A tryptophan on a strand of the plasmid-encoded Protein LacX lies amid the site addressed here, with other hydrophobic side chains and polar loops around it. The binder is a helical miniprotein of 73 residues that faces this site with its first and third helices. Every structure and every shift in binding described here comes from computation, and none has been checked by experiment.

Target sequence: MTIELKNEYLTVQFKTLGGQLTSIKDKDGLEYLWQADPEYWNGQAPILFPICGSLRNDWAIYRPQERPFFTGLIRRHGFVRKEEFTLEEVNENSVTFSIKPNAEMLDNYLYQFELRVVYTLNGKSIRTEFQVTNLETEKTMPYFIGAHPAFNCPLVEGEKYEDYSLEFSEVESCSIPKSFPETGLLDLQDRTPFLENQKSLDLDYSLFSHDAITLDRLKSRSVTLRSRKSGKGLRVDFDDFPNLILWSTTNKSPFIALEPWSGLSTSLEEGNILEDKPQVTKVLPLDTSKKSYDITILN

Starting binder, the first working design: MSDEEYIKKYKKSLQRMVDYFEEERDEFSDEIKKLLDKLEDIAKNAKDEKDALEGFVILQELWFKVDEQKRKQ

The two are predicted to dock like this:
């Protein structure tokens, strides 16, 4: 089911499958969100829960030194992106989706949870708020969450990928970790310099020749995609997220994903105990954890 | 939960993981196959929390060995 929000600047669409964003158009009809061309990639803006990235061998361990002791299968990016969300509410400028676990989810992720996703359209900005509620009365719930919005690049007919750059809100000097596409893991100890006293990054398809770029050491909490020819673009603000993943496919796909993640794939030296995974968010019984990010259109 | 319920759930969970790895058994080294055999035995025969802890230790070794093998390939 498709849901729409509209104001004087933007028309924004969502779908109940995955509770996700599917379209951002300005008043001139320019589409900013990637439209899932299967030649390249058939996703758009999936929500990643209860993990973002991959676990070693797709398995989590829950409290192996305590009782009860269980394991669960959680494939890369978790399981909510493949599920129908409940449409809870549509207001003038907001839409709320929710999901609670089914039996298969509970076999693999031991927690009675509710994930609510609230999209709010104000001016040229779309705010996405993730509200993760622990419905357990006695268990503390570990989770990770990520956004995966992909944007057309180029945005404008006649432009090239290389006409675009990313501008970070601060001057950056940081490295990125080595990744292992064959397992989905990271080596956080084997790093390559990536940004060196620079505030911008010129886009080129070769950036993604080794798959995704993990920016786990940014000082910036805002990044802007913009054409130097048309001036069109967008800004992603991600104050609540420690990591930004840059991604496009290795076969020169006409998009770039700018992905705020609350955690990372399993690193080579860490184990599989979900509660001990670096950057985990823990939610006390009957409590709610909130994280949000914004997309602002620049036209 | 009772000790019996705990062990029953543990064995079910562990058997699912064993089945997951069994799909690729022929691709594993002899060392990994031996670890998987031990894990299969525990999945079928575990009776108490001591057996479950042994299963966890073997599982952790299996996971790191499989990861190591896949990185070399």

## Variant 1: position 20

Problem: What follows from mutating Y to F at position 20, in the binder's first helix?

Solution: Computed binding is about level, so the working design stays. F20 still rests against target W59 and L73 but cannot make the tyrosine's hydrogen bond to D58. The hydroxyl appears dispensable.

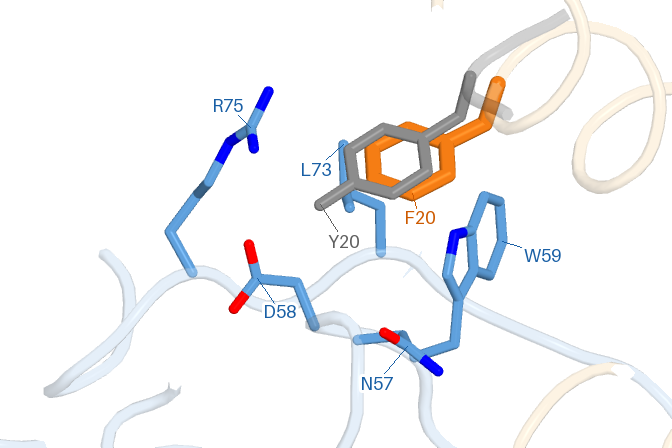
Y to F at position 20 near target D58, W59 and L73, with the old side chain gray, the new one orange and target residues blue. Only one of the repeated predictions is pictured each time, with dashes for its possible hydrogen bonds; the text goes by what most predictions agree on, which may be fewer bonds.

## Variant 2: positions 10 and 21

Problem: How does the first helix take Y to F at position 10 with F to Y at position 21?

Solution: The variant ranks about the same and is set aside. Binder F10 settles against target F69, which Y10 only grazed, while position 21 trades target N57 for W59. Together, these aromatic swaps seem neutral.

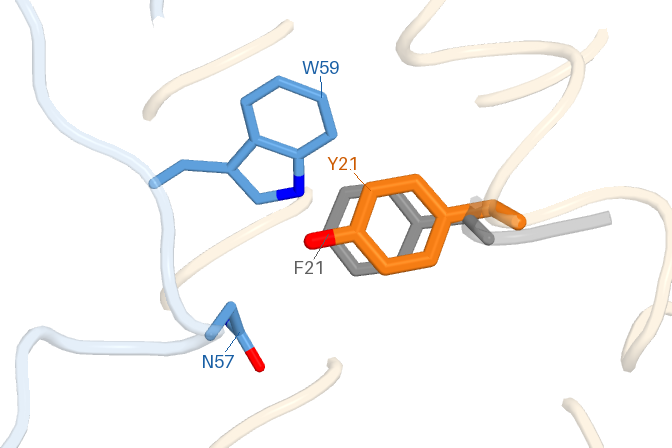
F to Y at position 21, with target N57 and W59.

## Variant 3: positions 6 and 9

Problem: What about Y to D at position 6 with K to Q at position 9, early in the first helix?

Solution: Computed binding goes up, and this becomes the working design. Binder D6 keeps target P68 but leaves R67, while Q9 keeps F70 and adds P68. Binder S13 gains a hydrogen bond to the target's F69 backbone and loses one to T71, and D3 loses its salt bridge to R67. The helix may sit better along this stretch, though neither mutation can be credited alone.

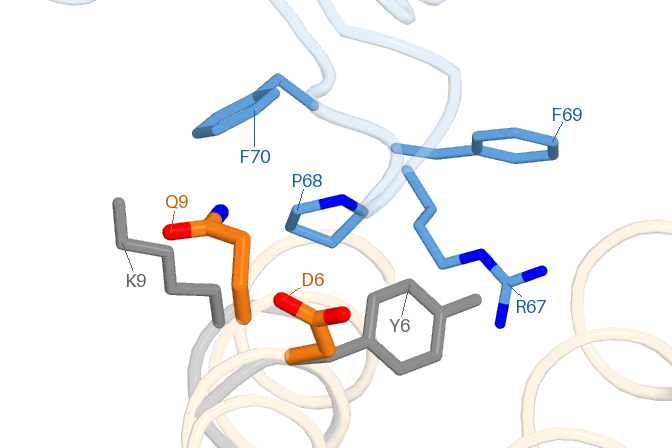
Y to D at position 6 and K to Q at position 9 near target R67, P68 and F70, with the old binder overlaid on the new pose.

## Variant 4: position 63

Problem: What does W to L at position 63 do in the third helix?

Solution: It comes out far ahead in the prediction and is carried forward. Binder W63 spanned target R56, N57, W59, I61 and N272, with a backbone hydrogen bond to N57. L63 touches just N57 and N272, while binder D3 and D6 gain salt bridges to target R67. Perhaps the bulky ring kept the binder from seating well.

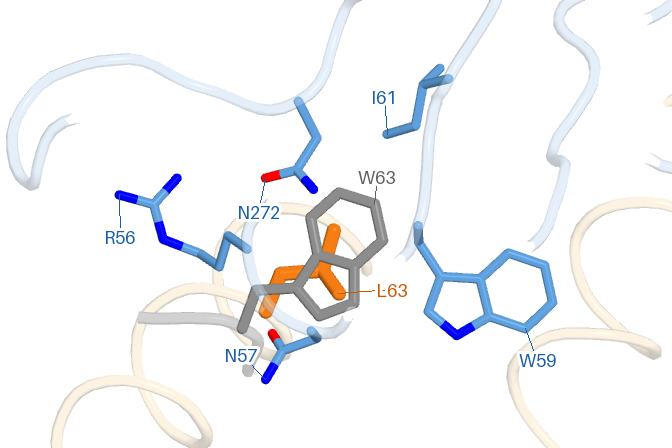
W to L at position 63, among target N57, W59, I61 and N272.

## Variant 5: positions 16 and 63

Problem: How do R to L at position 16 and L to K at position 63, one in each contacting helix, fare?

Solution: The variant ranks far worse and is dropped. Its placement on the target is too uncertain to read new contacts. Leucine cannot reproduce binder R16's hydrogen bonds to target N108 and the backbones of T71 and D107, and lysine brings charge to a hydrophobic position. Either could be responsible.

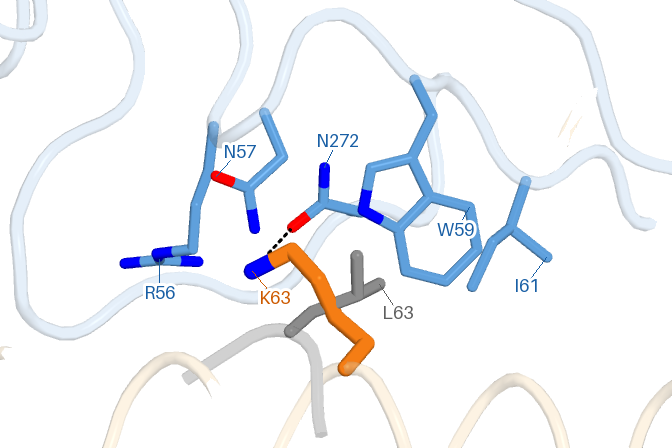
L to K at position 63, with target N57, W59 and N272.

## Variant 6: positions 16 and 52

Problem: What happens with R to H at position 16 and, in the third helix, A to I at position 52?

Solution: Computed binding goes down, so neither is kept. Binder H16 stays against target W59 but loses the hydrogen bonds to T71, D107 and N108. Binder I52 makes fuller contact with target F69. Histidine's shorter reach is a plausible cause, though the pairing leaves this open.

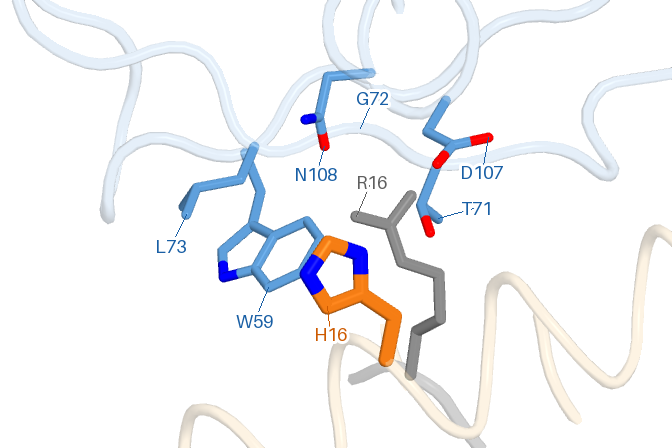
R to H at position 16, with target W59, T71, D107 and N108.

## Variant 7: positions 17 and 20

Problem: Where do M to D at position 17 and Y to W at position 20 leave the design?

Solution: Far behind in the prediction, and both are discarded. Binder D17 adds hydrogen bonds to target W59 and T71, and W20 retains W59 and L73, but binder R16 leaves W59, F21 leaves N57, and E49 loses its salt bridge to R67. Burying a carboxylate may be costly, or the larger ring may displace its neighbors.

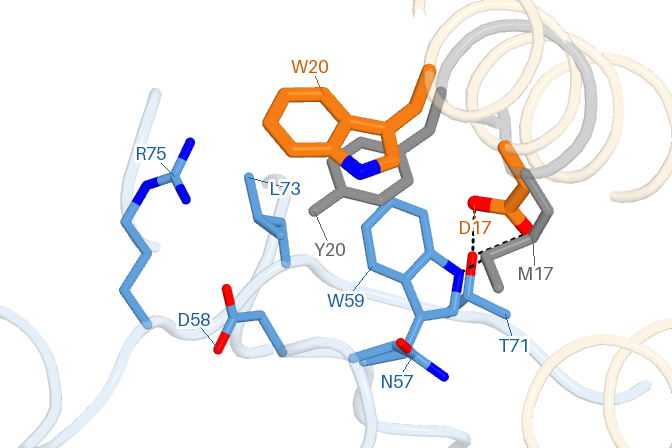
M to D at position 17 and Y to W at position 20, near target W59, T71 and L73.

## Variant 8: position 20

Problem: What is the effect of Y to L at position 20?

Solution: The variant ranks worse, and tyrosine stays. Binder L20 touches target W59 but misses L73, and binder F21 slips off N57. Since phenylalanine was tolerated, a six-membered ring probably supplies reach that leucine lacks.

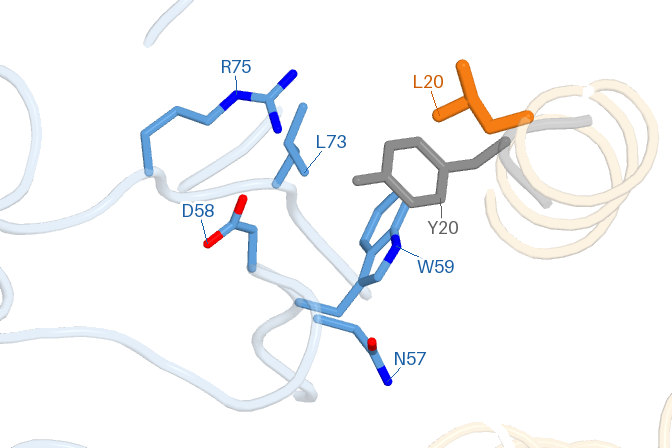
Y to L at position 20, with target N57, W59 and L73.

## Variant 9: position 63

Problem: How does the design respond to L to A at position 63?

Solution: Computed binding goes down sharply, so leucine remains. Binder A63 meets target W59 but gives up N57 and N272. Binder R16 gains a salt bridge to D107 while leaving W59. With both tryptophan and alanine well behind leucine, this spot seems to need intermediate bulk.

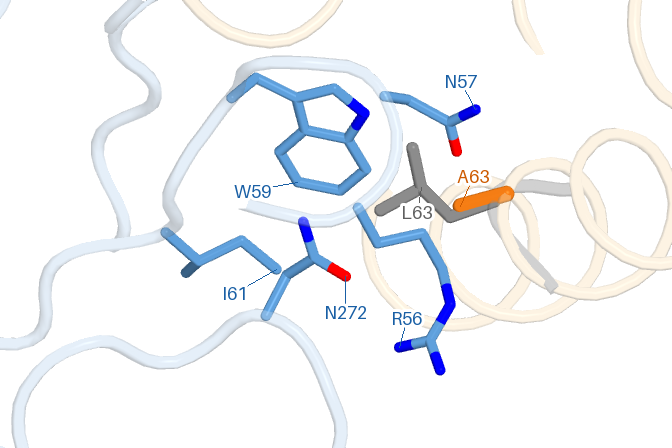
L to A at position 63, with target N57, W59 and N272.

## Variant 10: positions 21 and 66

Problem: What comes of F to M at position 21 with V to K at position 66, in the third helix?

Solution: The pair comes out behind in the prediction and is not kept. Binder F21 lay against target N57 and W59, and V66 against N57. M21 now only brushes W59, and K66 hardly reaches N57. The flexible replacements likely cover this patch less snugly.

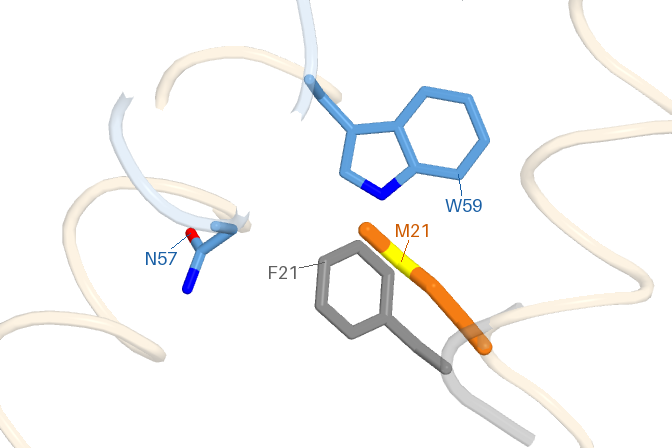
F to M at position 21, beside target N57 and W59.

## Variant 11: positions 52 and 63

Problem: How does the third helix take A to P at position 52 with L to F at position 63?

Solution: The variant ranks far worse, leaving the working design unchanged. Binder F63 recovers the broad contacts of W63, and P52, like alanine, only skims target F69. Binder D3 and E49 lose their salt bridges to R67. The ring may crowd the site, but proline could also distort the helix.

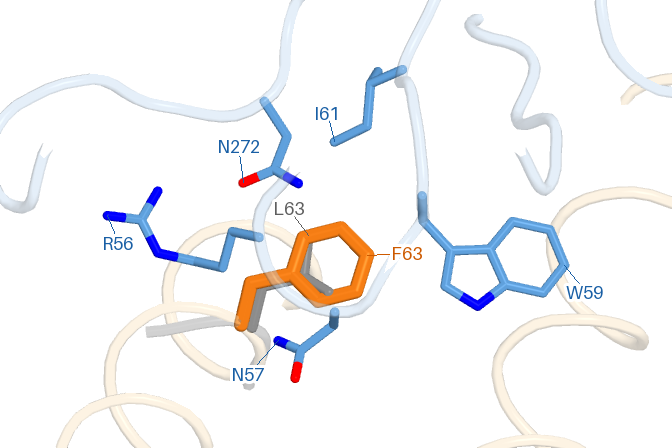
L to F at position 63, among target R56, N57, W59, I61 and N272.

## Variant 12: position 71

Problem: What does R to Q at position 71 do near the binder's C-terminus?

Solution: Computed binding hardly moves, and arginine is retained. Binder Q71 keeps target F180 but lets go of T183 and L268, suggesting that those outlying contacts contribute little.

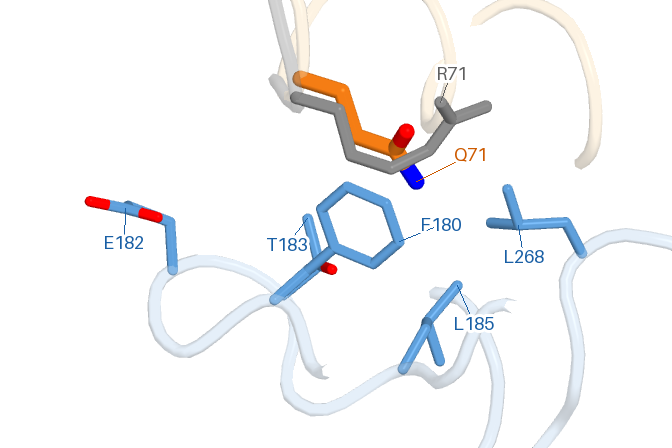
R to Q at position 71, with target F180, T183 and L268.

## Variant 13: positions 12 and 17

Problem: What follows from K to Y at position 12 with M to V at position 17, both in the first helix?

Solution: The variant ranks better and becomes the working design. Binder K12 had no stable partner, whereas Y12 hydrogen-bonds to target D107. V17 keeps methionine's contacts with W59 and T71. Binder R16 gains a salt bridge to D107, while D3 and D6 lose theirs to R67. A firmer hold on D107 or a more compact residue 17 could explain the gain.

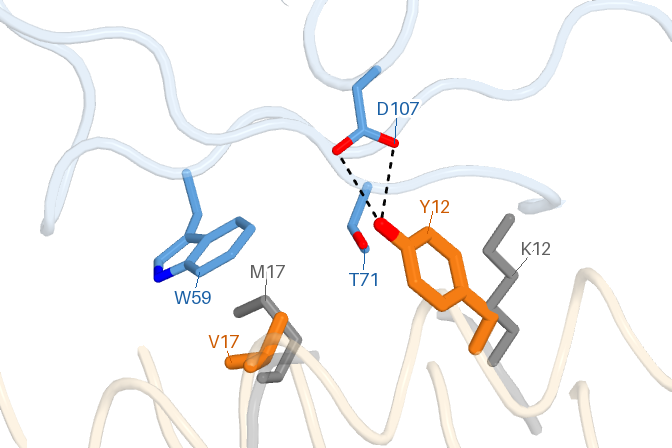
K to Y at position 12 and M to V at position 17, with target W59, T71 and D107.

## Variant 14: positions 13 and 63

Problem: How do S to Q at position 13 and L to A at position 63 fare together?

Solution: They come out far behind in the prediction and are dropped. Binder Q13 adds hydrogen bonds to target T71 but loses serine's bond to the F69 backbone. A63 leaves N57, W59 and N272 for R56. Alanine alone was already costly in variant 9, so glutamine's own effect is unclear.

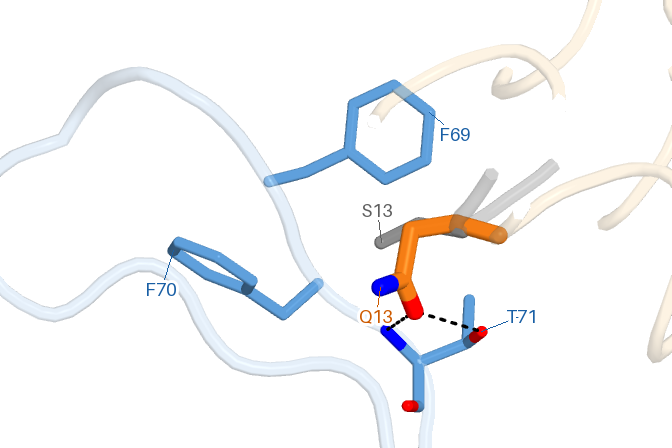
S to Q at position 13, with target F69, F70 and T71.

## The overall best design

Variant 13 ranks best, far ahead of the start in the prediction and with a confidently modelled interface. It carries Y to D at position 6, Q in place of K at position 9, K to Y at position 12, M to V at position 17 and W to L at position 63.

Final sequence: MSDEEDIKQYKYSLQRVVDYFEEERDEFSDEIKKLLDKLEDIAKNAKDEKDALEGFVILQELLFKVDEQKRKQ

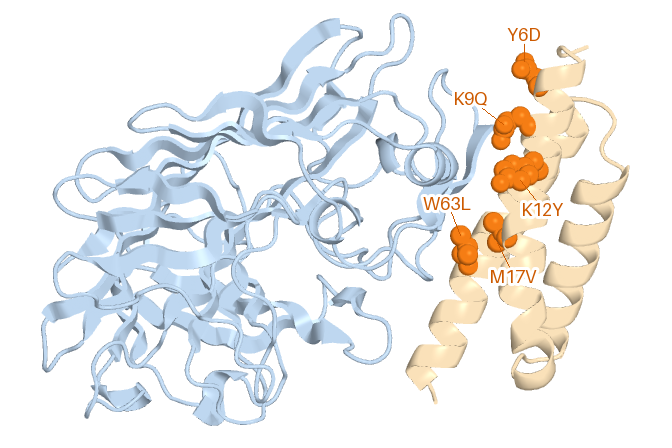
The whole final complex, with the target pale blue, the binder pale orange and side chains that differ from the start as orange spheres.

## What this target wants

The predictions favor hydrophobic cover around target W59, with leucine at binder position 63 the clearest preference. They also favor Y or F at position 20, reaching target L73. The best design completes this patch with V17, F21 and V66.

Around it, the favored design uses binder R16 to reach target T71, D107 and N108, and Y12 to bond with D107. Binder D6, Q9 and S13 follow the target strand from F69 to T71. These choices rest on paired mutations and are less certain. Binder F56 against target I61 and F69, and the salt bridges from E49 to R67 and D67 to R56, are present but were never mutated. Position 71 tolerates glutamine.

The predictions argue against tryptophan or alanine at position 63 and leucine at position 20. More tentatively, they disfavor replacing R16, putting charge at positions 17, 63 or 66, and placing proline in the third helix.